# Antibody swaps against a helical face of prephenate dehydrogenase

The target is prephenate dehydrogenase from Pseudoalteromonas, possibly one domain of it. The binder is an antibody Fv, a heavy and a light variable domain.

Target sequence: MNPVIEQLNNNLQLLYRQALDADSQLDALQKSGHGKFSALFKQEAGFSFEAKRFKPYILDIAADVEILSKQESLDKNKLESTVIKLQKVHQLLANFKNK

Starting design: VH: EVKLVESGGGLVQPGGSLTLSCATSGFTFSDFAMYWVRQTPEKRLEWVAYIFHSIKYKYYSDAVKGRFTISRDNAKNTLFLQMSRLKSEDTAVYYCARDDDDYPDYWGQGTSVTVSS VL: DVVMTQTPLSLPVSLGDQASISCRSSQSLLVGSGYDYLHWYLQKPGQSPKLLIYKASNRFSGVPDRFSGSGSGTDFTLKISRVEAEDLGVYFCSQTVTIVSVTFGGGTKLEIK

Residues are numbered straight along each chain as shown, not by an antibody scheme. Every structure here is modelled, and every verdict on binding is computed from such a model, not measured.

The site is mostly helical, with F49 and R53 in loops. It mixes greasy residues (L12, L20, L59, A62) with charged ones (R17, K55, D21, D27, D60). In the starting model, the heavy chain covers the K55 to L59 stretch: D99 and D102 form salt bridges with target K55, while F52 packs on target P56 and L59. The light chain lies along L12 to S24, with V31, Y37, V97 and I99 among its contacts.

Each round tests one or two swaps on the working design, which is the best so far.

## Light-chain V31H/G32I

Q: In CDR-L1, light-chain V31 packs on target R17, L20 and D21, while its neighbour G32 only grazes D21. What happens when they become histidine and isoleucine?

A: The variant scores far below the working design, so it is set aside. The model gives no trustworthy placement for it, so contacts cannot explain the result, and the two swaps cannot be separated.

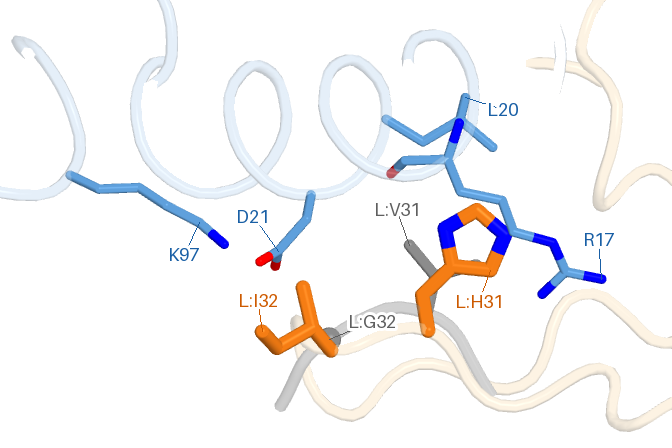
Light-chain V31H/G32I laid onto the earlier design's pose, with old side chains in gray, new ones in orange and target R17, L20, D21 and K97 in blue. Throughout, dashed lines are the polar contacts of just the one model drawn; the description keeps to bonds found in a majority of the models.

## Light-chain G32D/Y37W

Q: Light-chain G32 again starts with only a marginal touch on target D21, and Y37, also in CDR-L1, packs on target L20. Does aspartate at 32 with tryptophan at 37 help or hurt?

A: The predicted effect is positive, and both swaps enter the working design. D32 forms a salt bridge with target K97, and W37 still packs on L20. Nearby, light-chain S33 now packs on target Q25 and light-chain K55 hydrogen-bonds to S24, while V31 loses L20. The new pairing of opposite charges may contribute, but the swaps came together and neither earns the credit alone.

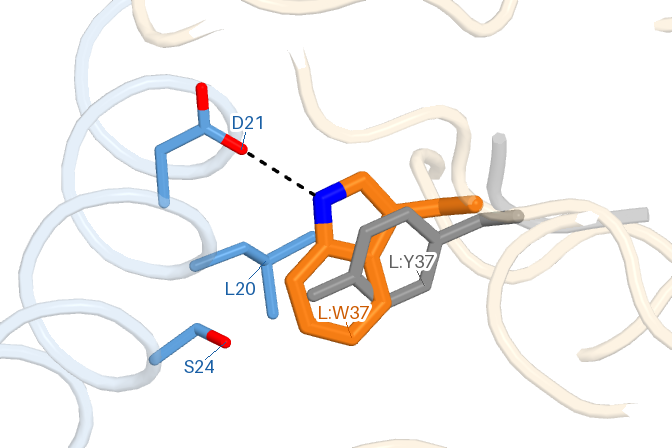
Light-chain Y37W, with target L20, D21 and S24.

## Light-chain V97Y

Q: Light-chain V97, in CDR-L3, packs on target R17 and uses its backbone to hydrogen-bond to Q13. Can a tyrosine take its place?

A: By the model, this variant is much less likely to bind, and V97 stays. No reliable pose emerges, so there are no new contacts to read. Tyrosine is far larger than valine, and a lack of room is one plausible reason.

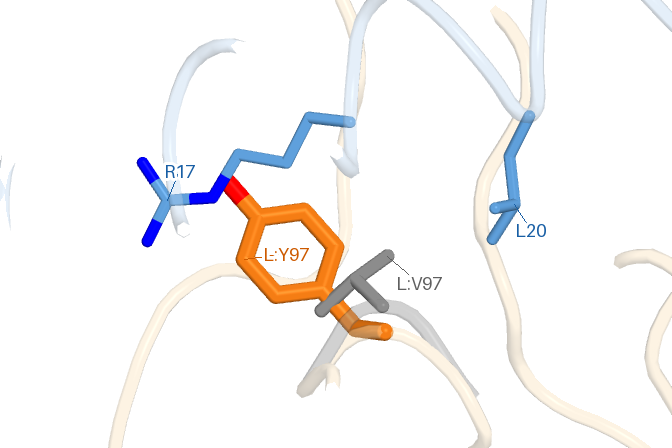
Light-chain V97Y, with target R17 and L20.

## Heavy-chain D101E/light-chain V31T

Q: Heavy-chain D101, in CDR-H3, forms a salt bridge with target R53 but sits near the like charge of D27. Light-chain V31 packs on target R17 and D21. What do glutamate and threonine change?

A: Almost nothing: the variant ranks level with the working design, which stands. E101 remains near D27 and pairs with target K31 instead of R53. T31 keeps its packing and adds a hydrogen bond to D21. Light-chain S33 trades packing on Q25 for a hydrogen bond, and light-chain D32 loses K97. Glutamate keeps the negative charge, which may be why the first swap is tolerated.

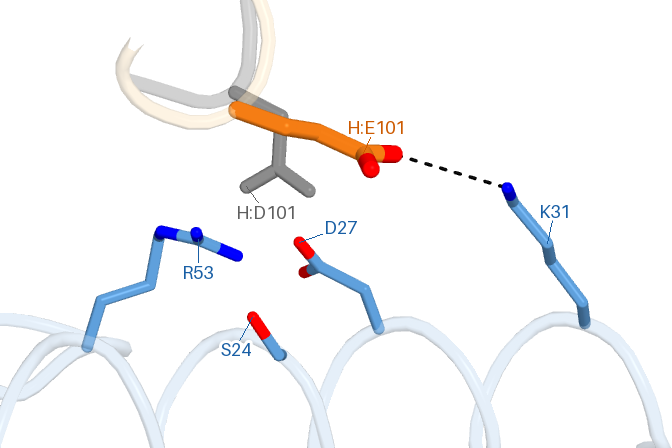
Heavy-chain D101E, with target S24, D27, K31 and R53.

## Heavy-chain F52M/D102I

Q: In CDR-H2, heavy-chain F52 packs on target P56 and L59. In CDR-H3, D102 packs on L20 and K55 and forms a salt bridge with K55. How does the pair of greasy replacements fare?

A: It is predicted to weaken binding severely, and neither swap is kept. M52 still packs on P56 and L59, but I102 makes only slight contact with D27. Heavy-chain Y50 also loses its hydrogen bond to K55, and D101 its salt bridge with R53. A few packing contacts gained by Y50, Y57 and Y59 do not make up for this. Isoleucine has no charge to offer K55, so suspicion leans toward position 102, though the pair does not prove it.

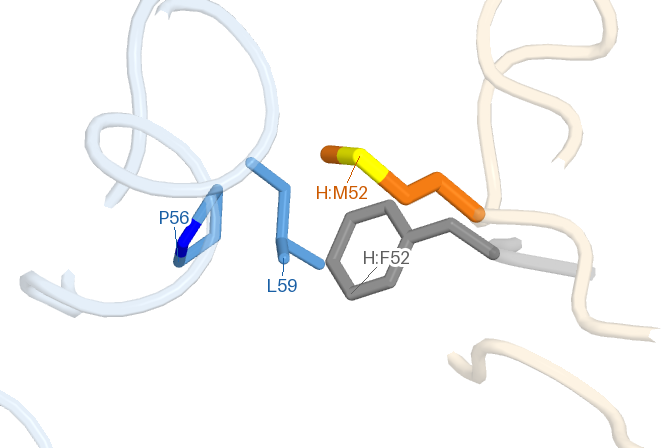
Heavy-chain F52M, with target P56 and L59.

## Heavy-chain D102N/light-chain Y35T

Q: Heavy-chain D102 is tested again, with its packing on target L20 and K55 and its salt bridge to K55. Alongside it, light-chain Y35, in CDR-L1, packs on target S24. Do asparagine and threonine serve as well?

A: The score is about the same, and the working design is unchanged. N102 hydrogen-bonds to target Y16 and K55 and still packs on L20. T35 has no lasting contact, and light-chain K55 loses its bond to S24. Asparagine is close to aspartate in size and still polar, which may let it stand in at 102.

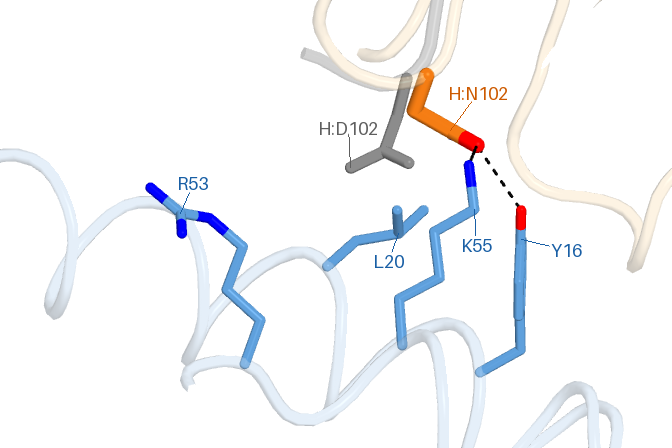
Heavy-chain D102N, with target Y16, L20, R53 and K55.

## Heavy-chain D99S

Q: Heavy-chain D99, in CDR-H3, has one listed contact, a salt bridge with target K55. Is a small, uncharged serine enough here?

A: This one ranks lower, and D99 is retained. S99 finds no stable partner on the target. Heavy-chain D101 also drops its bridge to R53, and light-chain S33 its packing on Q25. The likely reason is the lost negative charge opposite K55.

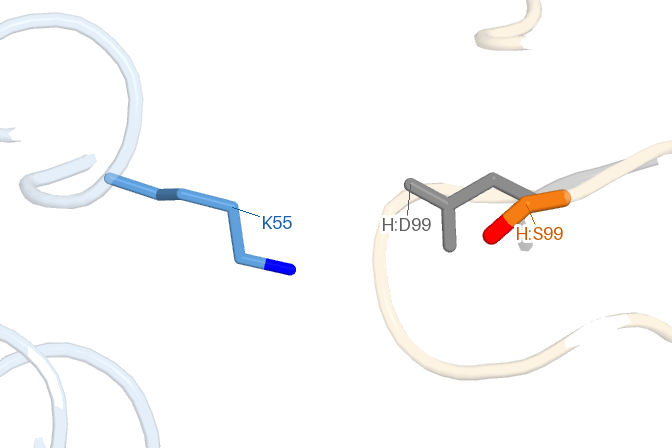
Heavy-chain D99S, with target K55.

## Light-chain L29A

Q: Light-chain L29, in CDR-L1, makes only fringe contact with target R17. What does trimming it to alanine cost?

A: No real change is predicted, and the working design carries on. A29 grazes R17 just as L29 did. Around it, Y35 gains a backbone hydrogen bond to D21, while V31 and S33 lose contacts with D21 and D32 loses K97. A side chain that touched so little probably had little to give up.

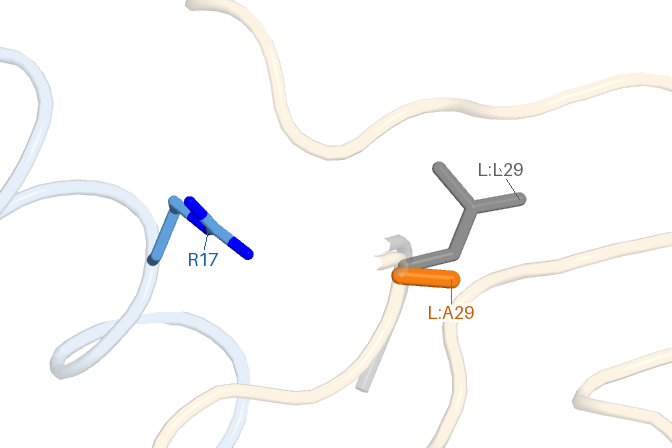
Light-chain L29A, with target R17.

## Heavy-chain D99R/light-chain S33F

Q: Heavy-chain D99 still pairs with target K55. Light-chain S33 hydrogen-bonds to target D21 through both backbone and side chain, and packs on Q25. What if they become arginine and phenylalanine?

A: The variant scores below the working design and goes no further. F33 gains plenty of surface, packing on D21, A22, Q25 and F96, and R99 hydrogen-bonds to Y16. But the K55 salt bridge is gone, along with heavy-chain contacts from Y50 to K55, F52 to P56 and D101 to R53. Arginine brings a positive charge where a negative one had faced K55, a likely drawback, though F33 may share the blame.

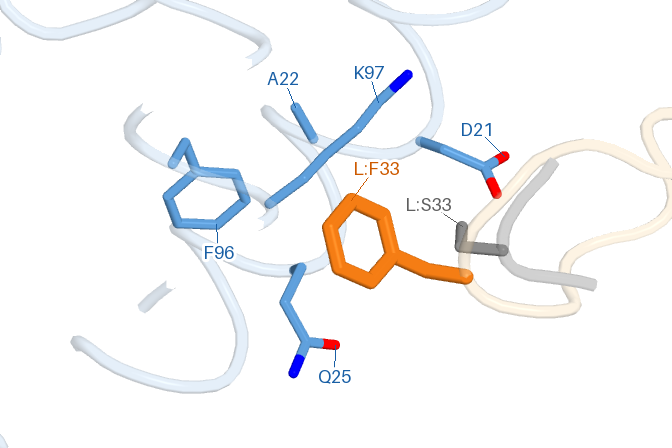
Light-chain S33F, with target D21, A22, Q25, F96 and K97.

## Heavy-chain Y57D/D99S

Q: Heavy-chain Y57, in CDR-H2, hydrogen-bonds to target D60 and packs on D60 and A63. It becomes aspartate while D99, the partner of K55, becomes serine. How does the double swap rank?

A: Far lower, by the model, so both original residues stay. D57 only skims L59 and A63, and S99 has no steady contact. D99S alone gave a plain loss, so the larger one here suggests that Y57D adds harm. Placing a negative charge near D60 is a likely reason.

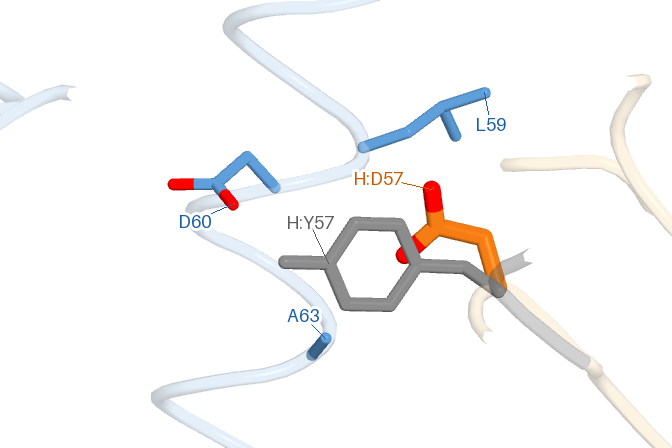
Heavy-chain Y57D, with target L59, D60 and A63.

## Heavy-chain D102W

Q: Heavy-chain D102 packs on target L20 and K55 and forms a salt bridge with K55. Could a large aromatic do better through sheer surface?

A: The predicted effect is strongly negative, and D102 remains. W102 does pack on Y16, L20 and K55, and heavy-chain F52 and Y50 and light-chain T96 gain contacts too. Yet the salt bridge to K55 disappears, as do those of heavy-chain D101 and light-chain D32. Extra packing apparently does not repay the lost charge pairing, and tryptophan's bulk may add strain.

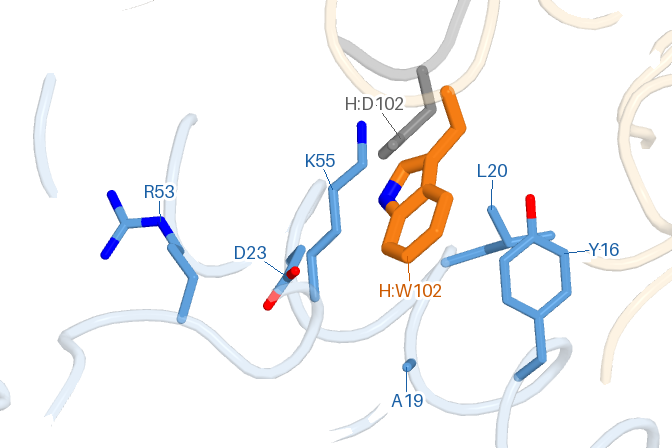
Heavy-chain D102W, with target Y16, A19, L20, D23, R53 and K55.

## Light-chain Y35V/I99T

Q: Light-chain Y35 packs on target S24. In CDR-L3, I99 packs on L12, Q13 and Y16, with a backbone hydrogen bond to Q13. Do valine and threonine hold the site?

A: The model considers this variant much less likely to bind, and it is dropped. It has no dependable pose, so the contacts say nothing. Threonine at 35 was tolerated earlier beside another swap, which turns attention to I99T. A more polar side chain may suit that largely greasy patch poorly, but the pair leaves this open.

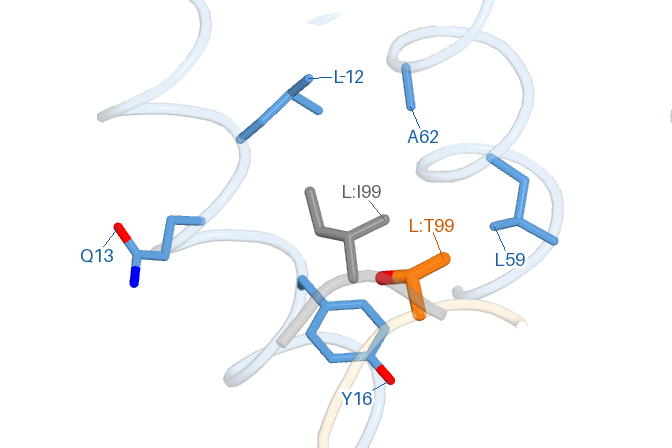
Light-chain I99T, with target L12, Q13, Y16, L59 and A62.

## Heavy-chain D99I

Q: Heavy-chain D99 and its salt bridge to target K55 come up once more. Does a greasy isoleucine fare differently from serine?

A: No, it also ranks lower, and D99 stays. I99 has no steady contact. Heavy-chain Y50 loses its hydrogen bond to K55 and D101 its bridge to R53, although D101 gains a backbone bond to K55. Like serine, isoleucine cannot supply the negative charge, the likeliest common cause.

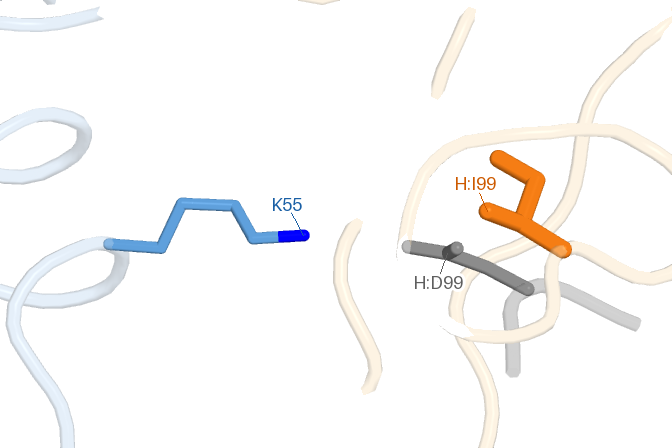
Heavy-chain D99I, with target K55.

## Light-chain S33G

Q: Light-chain S33 hydrogen-bonds to target D21 and packs on Q25. What follows when glycine removes its side chain?

A: The prediction hardly moves, and the working design is kept. G33 has no lasting contact, V31 loses D21 and D32 loses K97, while Y35 gains a backbone hydrogen bond to D21. That gain may offset part of the loss, but the contacts do not fully explain the tie.

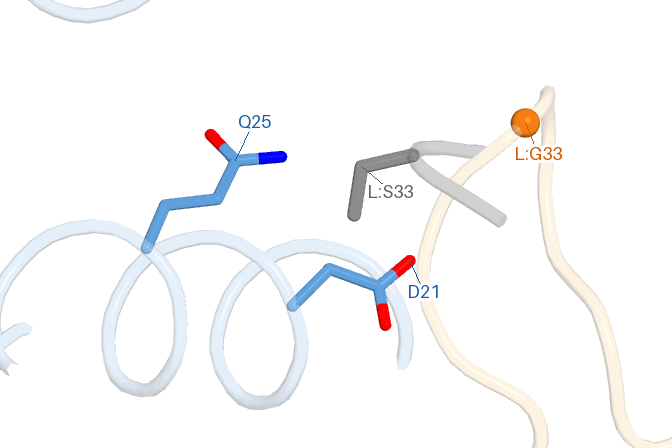
Light-chain S33G, with target D21 and Q25.

## Heavy-chain D101N/light-chain W37Y

Q: Heavy-chain D101 bridges to target R53 near the like charge of D27, and light-chain W37 packs on L20. What happens with asparagine at 101 and the original tyrosine back at 37?

A: The two designs come out about even, and the working design stands. N101 packs on R53 without a salt bridge. Y37 still packs on L20, and its side chain hydrogen-bonds to the L20 backbone and to S24. Both residues at 37 are aromatic, which may explain why either serves.

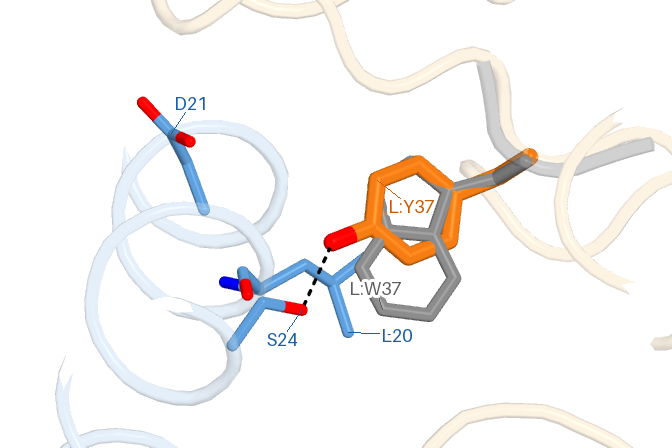
Light-chain W37Y, with target L20, D21 and S24.

## Heavy-chain Y59G

Q: Heavy-chain Y59, in CDR-H2, packs on target L59, and its side chain hydrogen-bonds to the L59 backbone. What is the effect of removing that side chain altogether?

A: The variant ranks higher and becomes the working design. G59 itself touches nothing steadily. Instead, heavy-chain F52 now packs on K55, and heavy-chain I55 on L59 and D60. Heavy-chain Y57 gives up D60, and light-chain D32 gives up K97. Losing the bulky tyrosine may let its neighbours settle better, though that is only an inference.

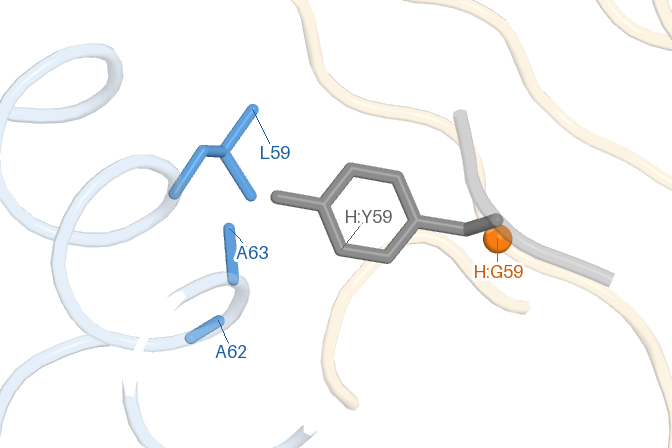
Heavy-chain Y59G, with target L59, A62 and A63.

## Heavy-chain Y57T/light-chain Y35L

Q: In the new working design, heavy-chain Y57 packs on target L59, A62 and A63, and light-chain Y35 on D21, S24 and Q25. Can threonine and leucine replace these two tyrosines?

A: They are predicted to weaken binding, and both tyrosines remain. T57 packs on L59 and hydrogen-bonds to its backbone but loses A62 and A63. L35 only brushes S24. Light-chain D32 regains K97, without rescuing the score. The smaller, non-aromatic side chains cover less of the target, a likely reason, but the two effects cannot be separated.

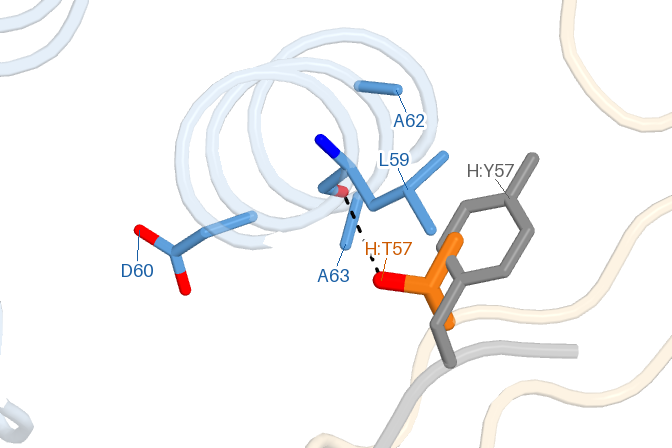
Heavy-chain Y57T, with target L59, D60, A62 and A63.

## The best design

The best design carries heavy-chain Y59G and light-chain G32D/Y37W, and it ranks far above the start by the model.

Final design: VH: EVKLVESGGGLVQPGGSLTLSCATSGFTFSDFAMYWVRQTPEKRLEWVAYIFHSIKYKGYSDAVKGRFTISRDNAKNTLFLQMSRLKSEDTAVYYCARDDDDYPDYWGQGTSVTVSS VL: DVVMTQTPLSLPVSLGDQASISCRSSQSLLVDSGYDWLHWYLQKPGQSPKLLIYKASNRFSGVPDRFSGSGSGTDFTLKISRVEAEDLGVYFCSQTVTIVSVTFGGGTKLEIK

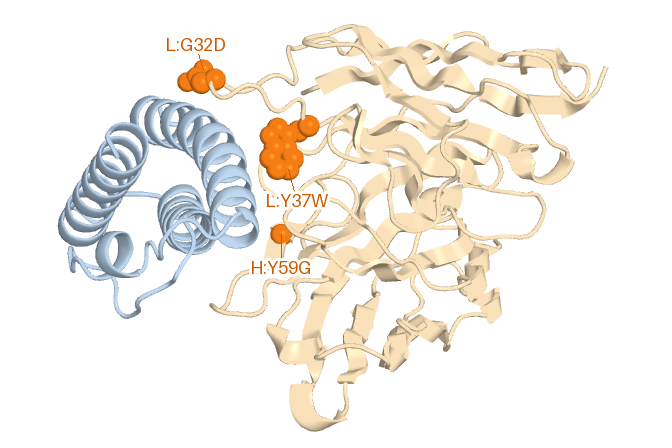
The whole final complex, with the target in pale blue, the binder in pale orange and the side chains that differ from the start as orange spheres.

## What this target wants from a binder

The predictions favor negative charge facing target K55. Heavy-chain D99 is the clearest case: serine and isoleucine each lose on their own, and arginine loses in company. At heavy-chain 102, aspartate serves well and asparagine seems an adequate stand-in, while tryptophan fails alone and isoleucine fails in a pair.

Around target L59 to A63, they favor keeping an aromatic at heavy-chain 57. Aspartate and threonine both lose there, though never tested alone. Nearby, heavy-chain 59 does better as glycine than as tyrosine, so more contact is not always better.

On the light chain, the modelled interface favors a compact V97 over tyrosine and probably a greasy I99. Position 37 accepts tryptophan or tyrosine. L29 and S33 can be trimmed at little predicted cost, and the salt bridge from D32 to target K97 comes and goes without tracking the ranking.

What to avoid, then, is removing the charge at heavy-chain 99, putting bulk at heavy-chain 102 or light-chain 97, and adding negative charge near target D60. The advice on D60 is the least certain, since it rests on a paired swap.